# Mutating an antibody Fv against a Kaiserbacteria Impact protein

The target was the Impact N-terminal domain-containing protein from Candidatus Kaiserbacteria: MLEDRGSRYAVTIAHVAGKEDLLHVLSKLQSDDYFKTADHNSWAMIVVHDGVRYEFSNDDGETGAGKVILREMQKADITNAVSVVTRHFGGIKLERDRYAHIQTATRGALQKAREHHAE

Starting Fv, with heavy (HC) and light (LC) chains each numbered sequentially: VH: QVQLVQSGGGVVQPRRSLRLSCAASGFTFSKHDMHWVRQAPGKGLEWVAVIPYKRGRTYYADSVKGRFTVSRDNSKNTLYLQMNSLRAEDTSVYYCARLGSLVTASGNEVNVIDTWGQGTLVTVSS VL: QPVLTQPPSASGSPGQRVTISCSGSSSNIELININWYQQLPGTAPKLLIYSDDNRPSGVPDRFSGSKSGTSASLAISGLQSEDEAVYYCAAADPVSEGPWVFGGGTKLTVL

All structures and binding outcomes were predicted, and none was checked by experiment.

## Contacts across the CDR loops

The first mutant combined HC Arg55Ser, Tyr59Val and Asn111Tyr. The takeaway was that predicted binding deteriorated sharply from the starting design, which remained the reference. HC Arg55 had hydrogen-bonded to the backbone of target Thr37 and Ala38, HC Tyr59 had grazed target Phe89, and HC Asn111 had bonded to target Asp59 and Gly61. Tyrosine may have been too bulky for that loop, but no reliable pose emerged to show it.

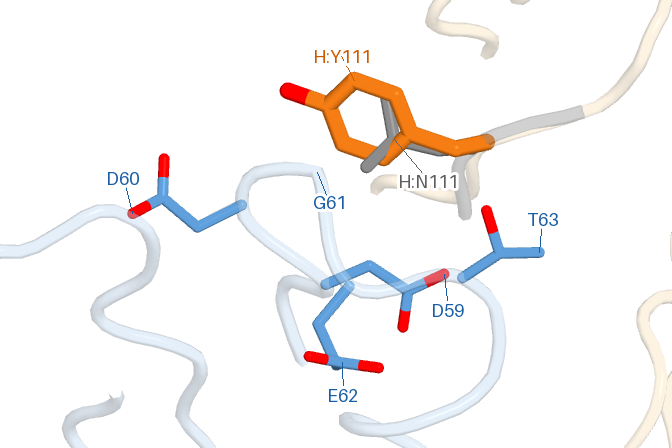
HC Asn111Tyr beside target Asp59 to Thr63, with the old side chain gray, the new one orange and target residues blue. Each close-up shows one of several predicted models, with close polar atoms joined by dashes; the text counts only contacts that most of the models share.

The mutant with HC Lys54Arg, LC Pro94Ile and LC Val95Phe looked like a far worse binder in the prediction, and could not be placed with confidence. Only LC Pro94 had made substantial contacts, pairing backbones with target Arg98 and resting against Tyr99. These contacts did not reveal which mutation was responsible.

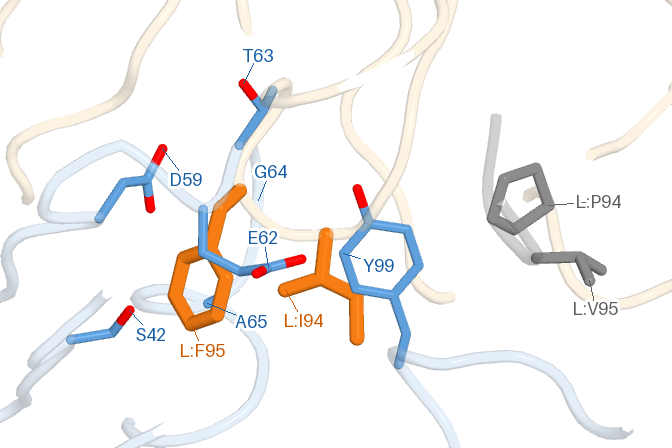
LC Pro94Ile and Val95Phe overlaid on the reference pose, with target Glu62, Thr63 and Tyr99.

Next to the reference, the LC Leu31Glu and Glu97Phe mutant was predicted to bind far worse. LC Leu31 had packed against target Tyr99, while LC Glu97 had hydrogen-bonded to target His40 and formed a salt bridge with Arg87. No dependable pose remained. Adding charge at a hydrophobic contact and removing it from a salt bridge were both plausible causes.

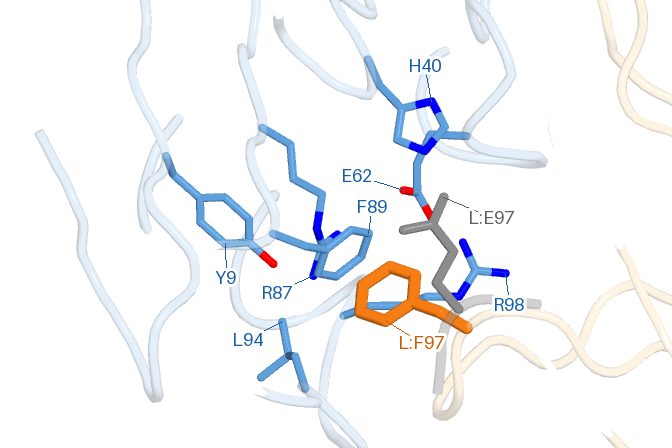
LC Glu97Phe among target His40, Glu62, Arg87 and Phe89.

Judged against the reference, the mutant with HC Gly107Pro, LC Asn33Ser and LC Asp52Ser had a much looser predicted hold and an uncertain placement. LC Asn33 and Asp52 had held target Lys67 by a hydrogen bond and a salt bridge, which two short, neutral serines probably could not replace. Proline may also have strained the HC loop where glycine had brushed target Phe56 and Ser57.

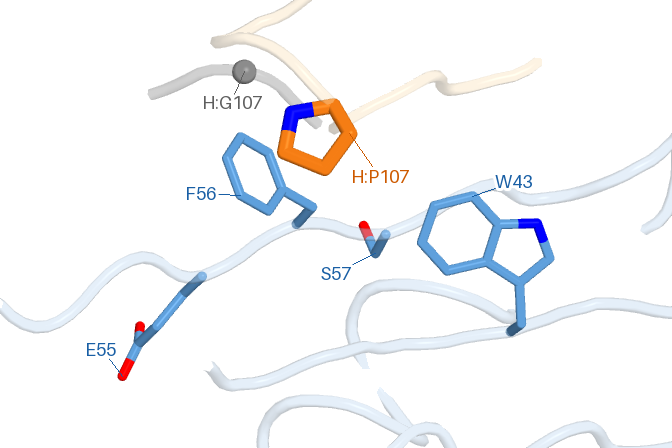
HC Gly107Pro overlaid on the reference pose, near target Glu55, Phe56 and Ser57.

## Around target Lys67, Ser57 and Arg98

Under LC Asn33Gln and Val95Lys, predicted binding was better, and this mutant became the reference. The longer glutamine traded the hydrogen bond to target Lys67 for one to the Gly64 backbone, and packed against both residues. LC Val95 had skimmed the target around Arg96, whereas the lysine found no steady partner. Elsewhere, a like-charge approach between LC Lys67 and target Lys67 disappeared, as did HC Arg55's packing on target Thr37. Glutamine's reach and reduced repulsion may both have helped.

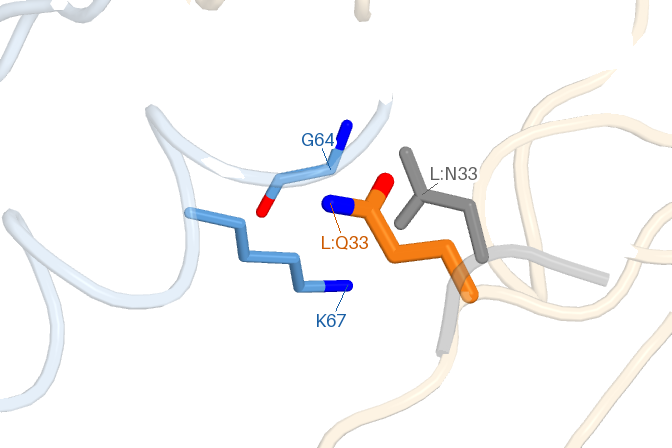
LC Asn33Gln with target Gly64 and Lys67.

For HC Leu99Phe, HC Asn108Ser and LC Pro94Lys, the takeaway was improved predicted binding, and all three were carried forward. HC Leu99 had scarcely reached target Thr63, while the larger phenylalanine packed against target Gly61. HC Ser108 kept asparagine's hydrogen bonds and packing with target Ser57. LC Lys94 kept the backbone bond to target Arg98 but shifted its packing from Tyr99 to Asp97, whose charge may have suited it.

LC Gln33 also switched its hydrogen bond back to target Lys67, and LC Lys95 paired backbones with target Leu94. Target Thr63 gained packing from LC Trp100 and lost it from HC Asn111. No single mutation could be credited.

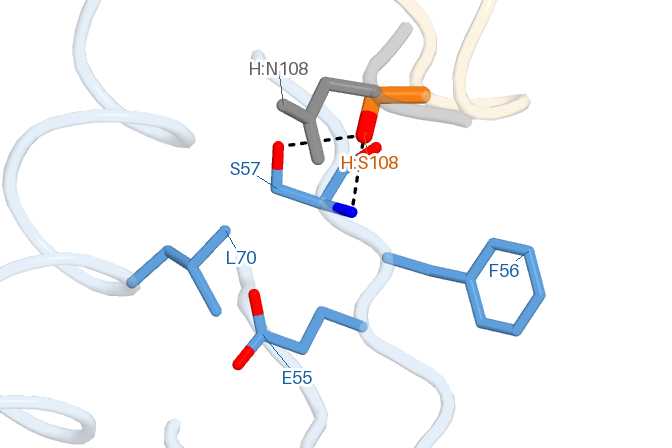
HC Asn108Ser with target Glu55, Phe56, Ser57 and Leu70.

The LC Asp93Leu mutant looked like a far worse predicted binder than the new reference. The aspartate's backbone had hydrogen-bonded to target Arg98, but leucine made no lasting contact. The pose shifted, breaking contacts from LC Ala92, Lys95 and Glu97 to target Thr63, Leu94 and His40, respectively. This suggested that aspartate helped shape CDR-L3.

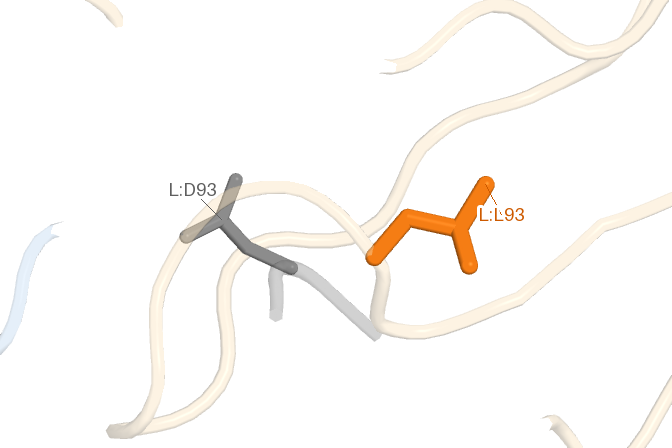
LC Asp93Leu, with no target residue near enough to draw.

## Around target Phe89 and the Lys67 helix

Next to the reference, the mutant with HC Tyr59Gly, HC Ser108Tyr and LC Leu31Val was expected to bind far worse, and gave no trustworthy pose. HC Tyr59 had lain against target Phe89, and LC Leu31 against target Tyr99 and Gln103, so shrinking them probably cost packing. Tyrosine may also have crowded target Ser57, where small polar residues had fitted.

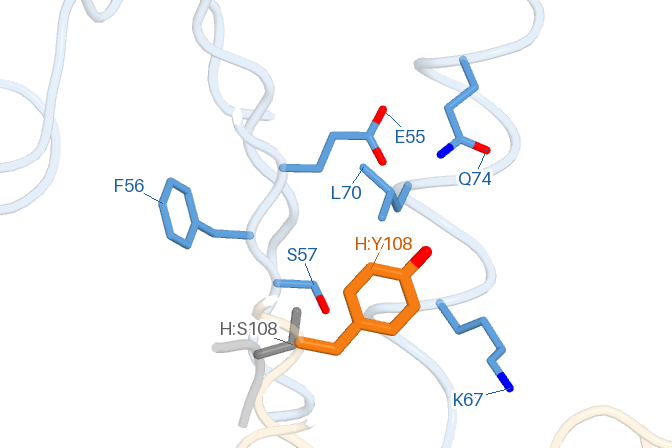
HC Ser108Tyr with target Ser57, Lys67, Leu70 and Gln74.

Judged against the reference, the LC Ser51Gly mutant's modelled hold was far looser, with no well-defined pose. The serine's faint contact with target Lys67 did not explain so large a loss. Glycine may have made CDR-L2 too flexible beside the LC Asp52 salt bridge.

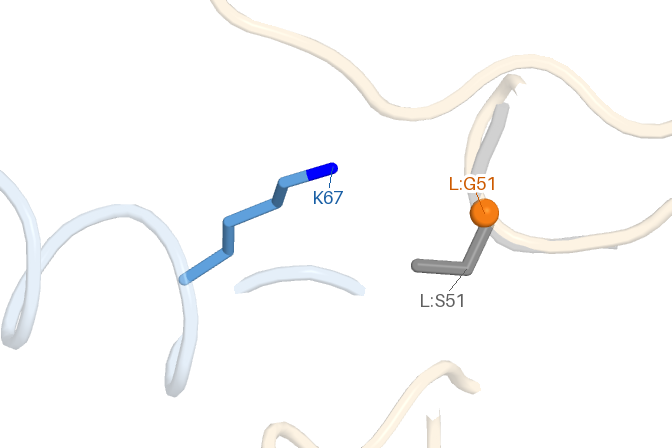
LC Ser51Gly overlaid on the reference pose, beside target Lys67.

Under LC Glu30Val and Asp52Glu, computed binding was much worse, and the complex became uncertain. LC Glu30 had only grazed target Arg71 in this reference, while LC Asp52 had formed the salt bridge to target Lys67. Glutamate preserved that charge, so its extra length, the loss of the acid near Arg71, or both may have mattered.

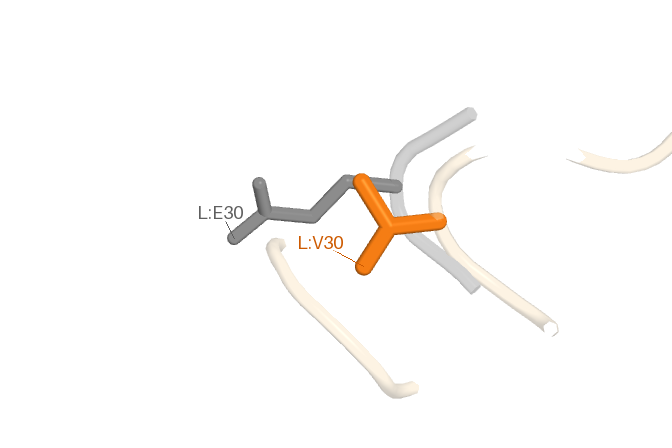
LC Glu30Val overlaid on the reference pose, with no target residue within drawing distance.

The takeaway for HC Tyr59Glu was a steep fall in predicted binding. The tyrosine had packed against target Phe89, and the mutant had no reliable placement. A carboxylate was presumably a poor substitute for an aromatic ring, consistent with the losses in the earlier mutants that included valine or glycine here.

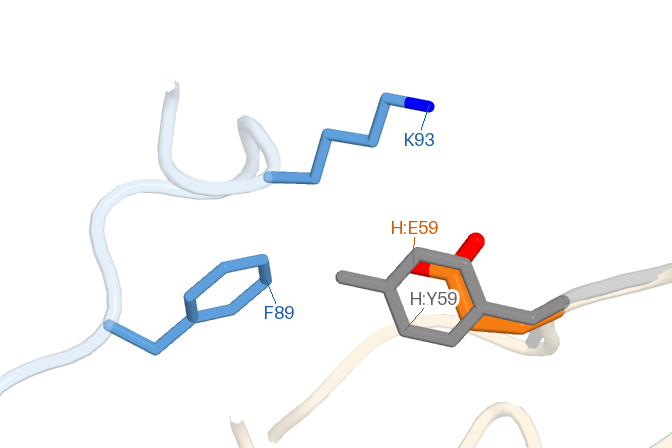
HC Tyr59Glu overlaid on the reference pose, near target Phe89 and Lys93.

The LC Glu97Arg mutant looked like a worse binder than the reference in the model. Arginine kept the hydrogen bond and packing with target His40, added packing on Phe89 and removed the like-charge approach to Glu62. However, it lost the salt bridge to target Arg87, which apparently outweighed those gains.

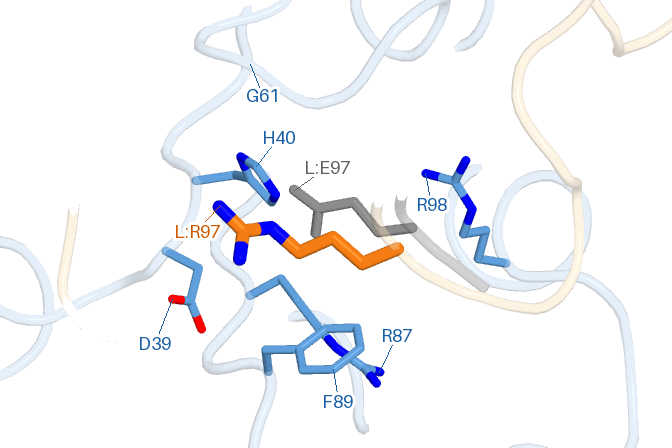
LC Glu97Arg with target His40, Arg87 and Phe89.

## CDR-H3 along the target strand

Next to the reference, HC Ser106Ile was predicted to bind far worse, and yielded no convincing pose. Serine had only brushed target Glu55 and Phe56, so lost contacts offered little explanation. A branched, hydrophobic side chain may have disturbed the loop's approach to the strand.

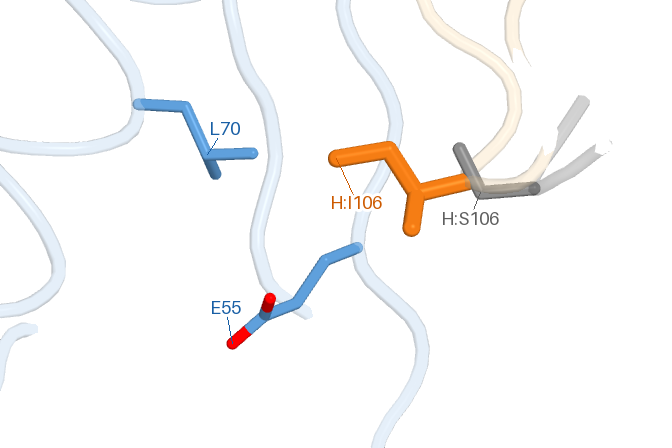
HC Ser106Ile overlaid on the reference pose, near target Glu55 and Leu70.

Judged against the reference, the HC Glu109Asn mutant's predicted hold was firmer, and the mutation was kept. Asparagine preserved the backbone pairing with target Ser57 and Asp59, along with the hydrogen bond and packing at Asn58. Elsewhere, LC Lys94 gained packing on target Tyr99. With local contacts unchanged, the benefit may have come from removing a negative charge near target Asp59 and Asp60.

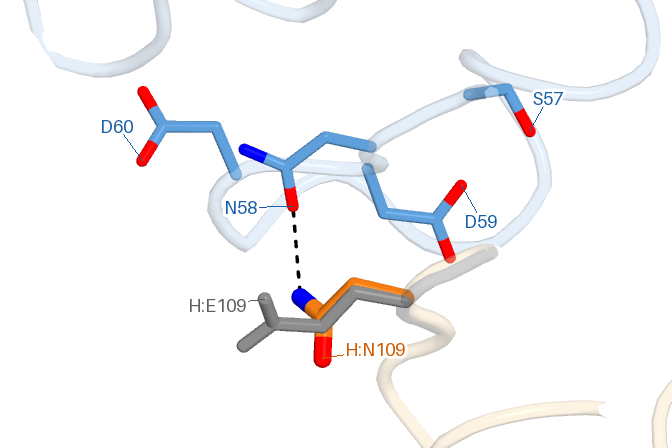
HC Glu109Asn alongside target Ser57 to Asp60.

## The whole interface

The best design carried HC Leu99Phe, Asn108Ser and Glu109Asn with LC Asn33Gln, Pro94Lys and Val95Lys. It had a confidently modelled interface and was predicted to bind far better than the start.

Its sequence was: VH: QVQLVQSGGGVVQPRRSLRLSCAASGFTFSKHDMHWVRQAPGKGLEWVAVIPYKRGRTYYADSVKGRFTVSRDNSKNTLYLQMNSLRAEDTSVYYCARFGSLVTASGSNVNVIDTWGQGTLVTVSS VL: QPVLTQPPSASGSPGQRVTISCSGSSSNIELIQINWYQQLPGTAPKLLIYSDDNRPSGVPDRFSGSKSGTSASLAISGLQSEDEAVYYCAAADKKSEGPWVFGGGTKLTVL

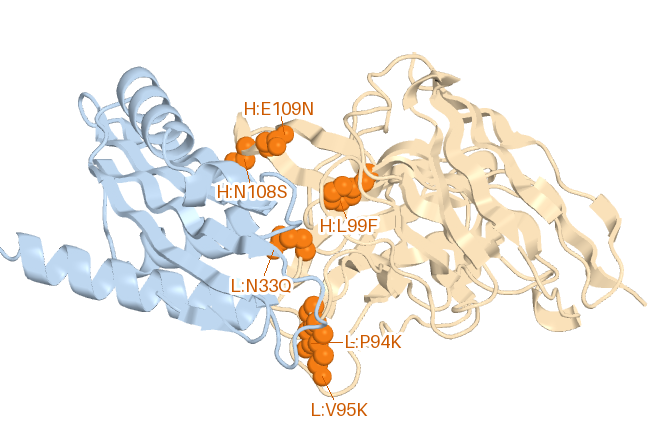
The final complex, with the target pale blue, the binder pale orange and the mutated side chains as orange spheres.

On the HC, the predictions favored compact, neutral, polar residues (Ser108, Asn109 and Asn111) hydrogen-bonding along target Ser57 to Thr63. They also favored an aromatic Tyr59 against target Phe89, and accommodated Phe99 against target Gly61.

On the LC, they favored acids facing the target's basic residues: Asp52 at target Lys67, Glu97 at target Arg87 and, less certainly, Glu30 at target Arg71. Hydrophobic LC Leu31 and Ile32 covered target Tyr99, while polar LC Gln33 reached target Gly64 and Lys67. LC Asp93, Lys94 and Lys95 supplied backbone bonds to target Arg98 and Leu94.

The predictions argued against an acid at HC 59 or 109, a reversed charge at LC 97, glycine at LC 51, and bulky hydrophobic residues at HC 106 or LC 93. Those last three positions offered little side-chain contact yet proved sensitive, suggesting that a binder for this target needed to keep its loop shapes as well as its contacts.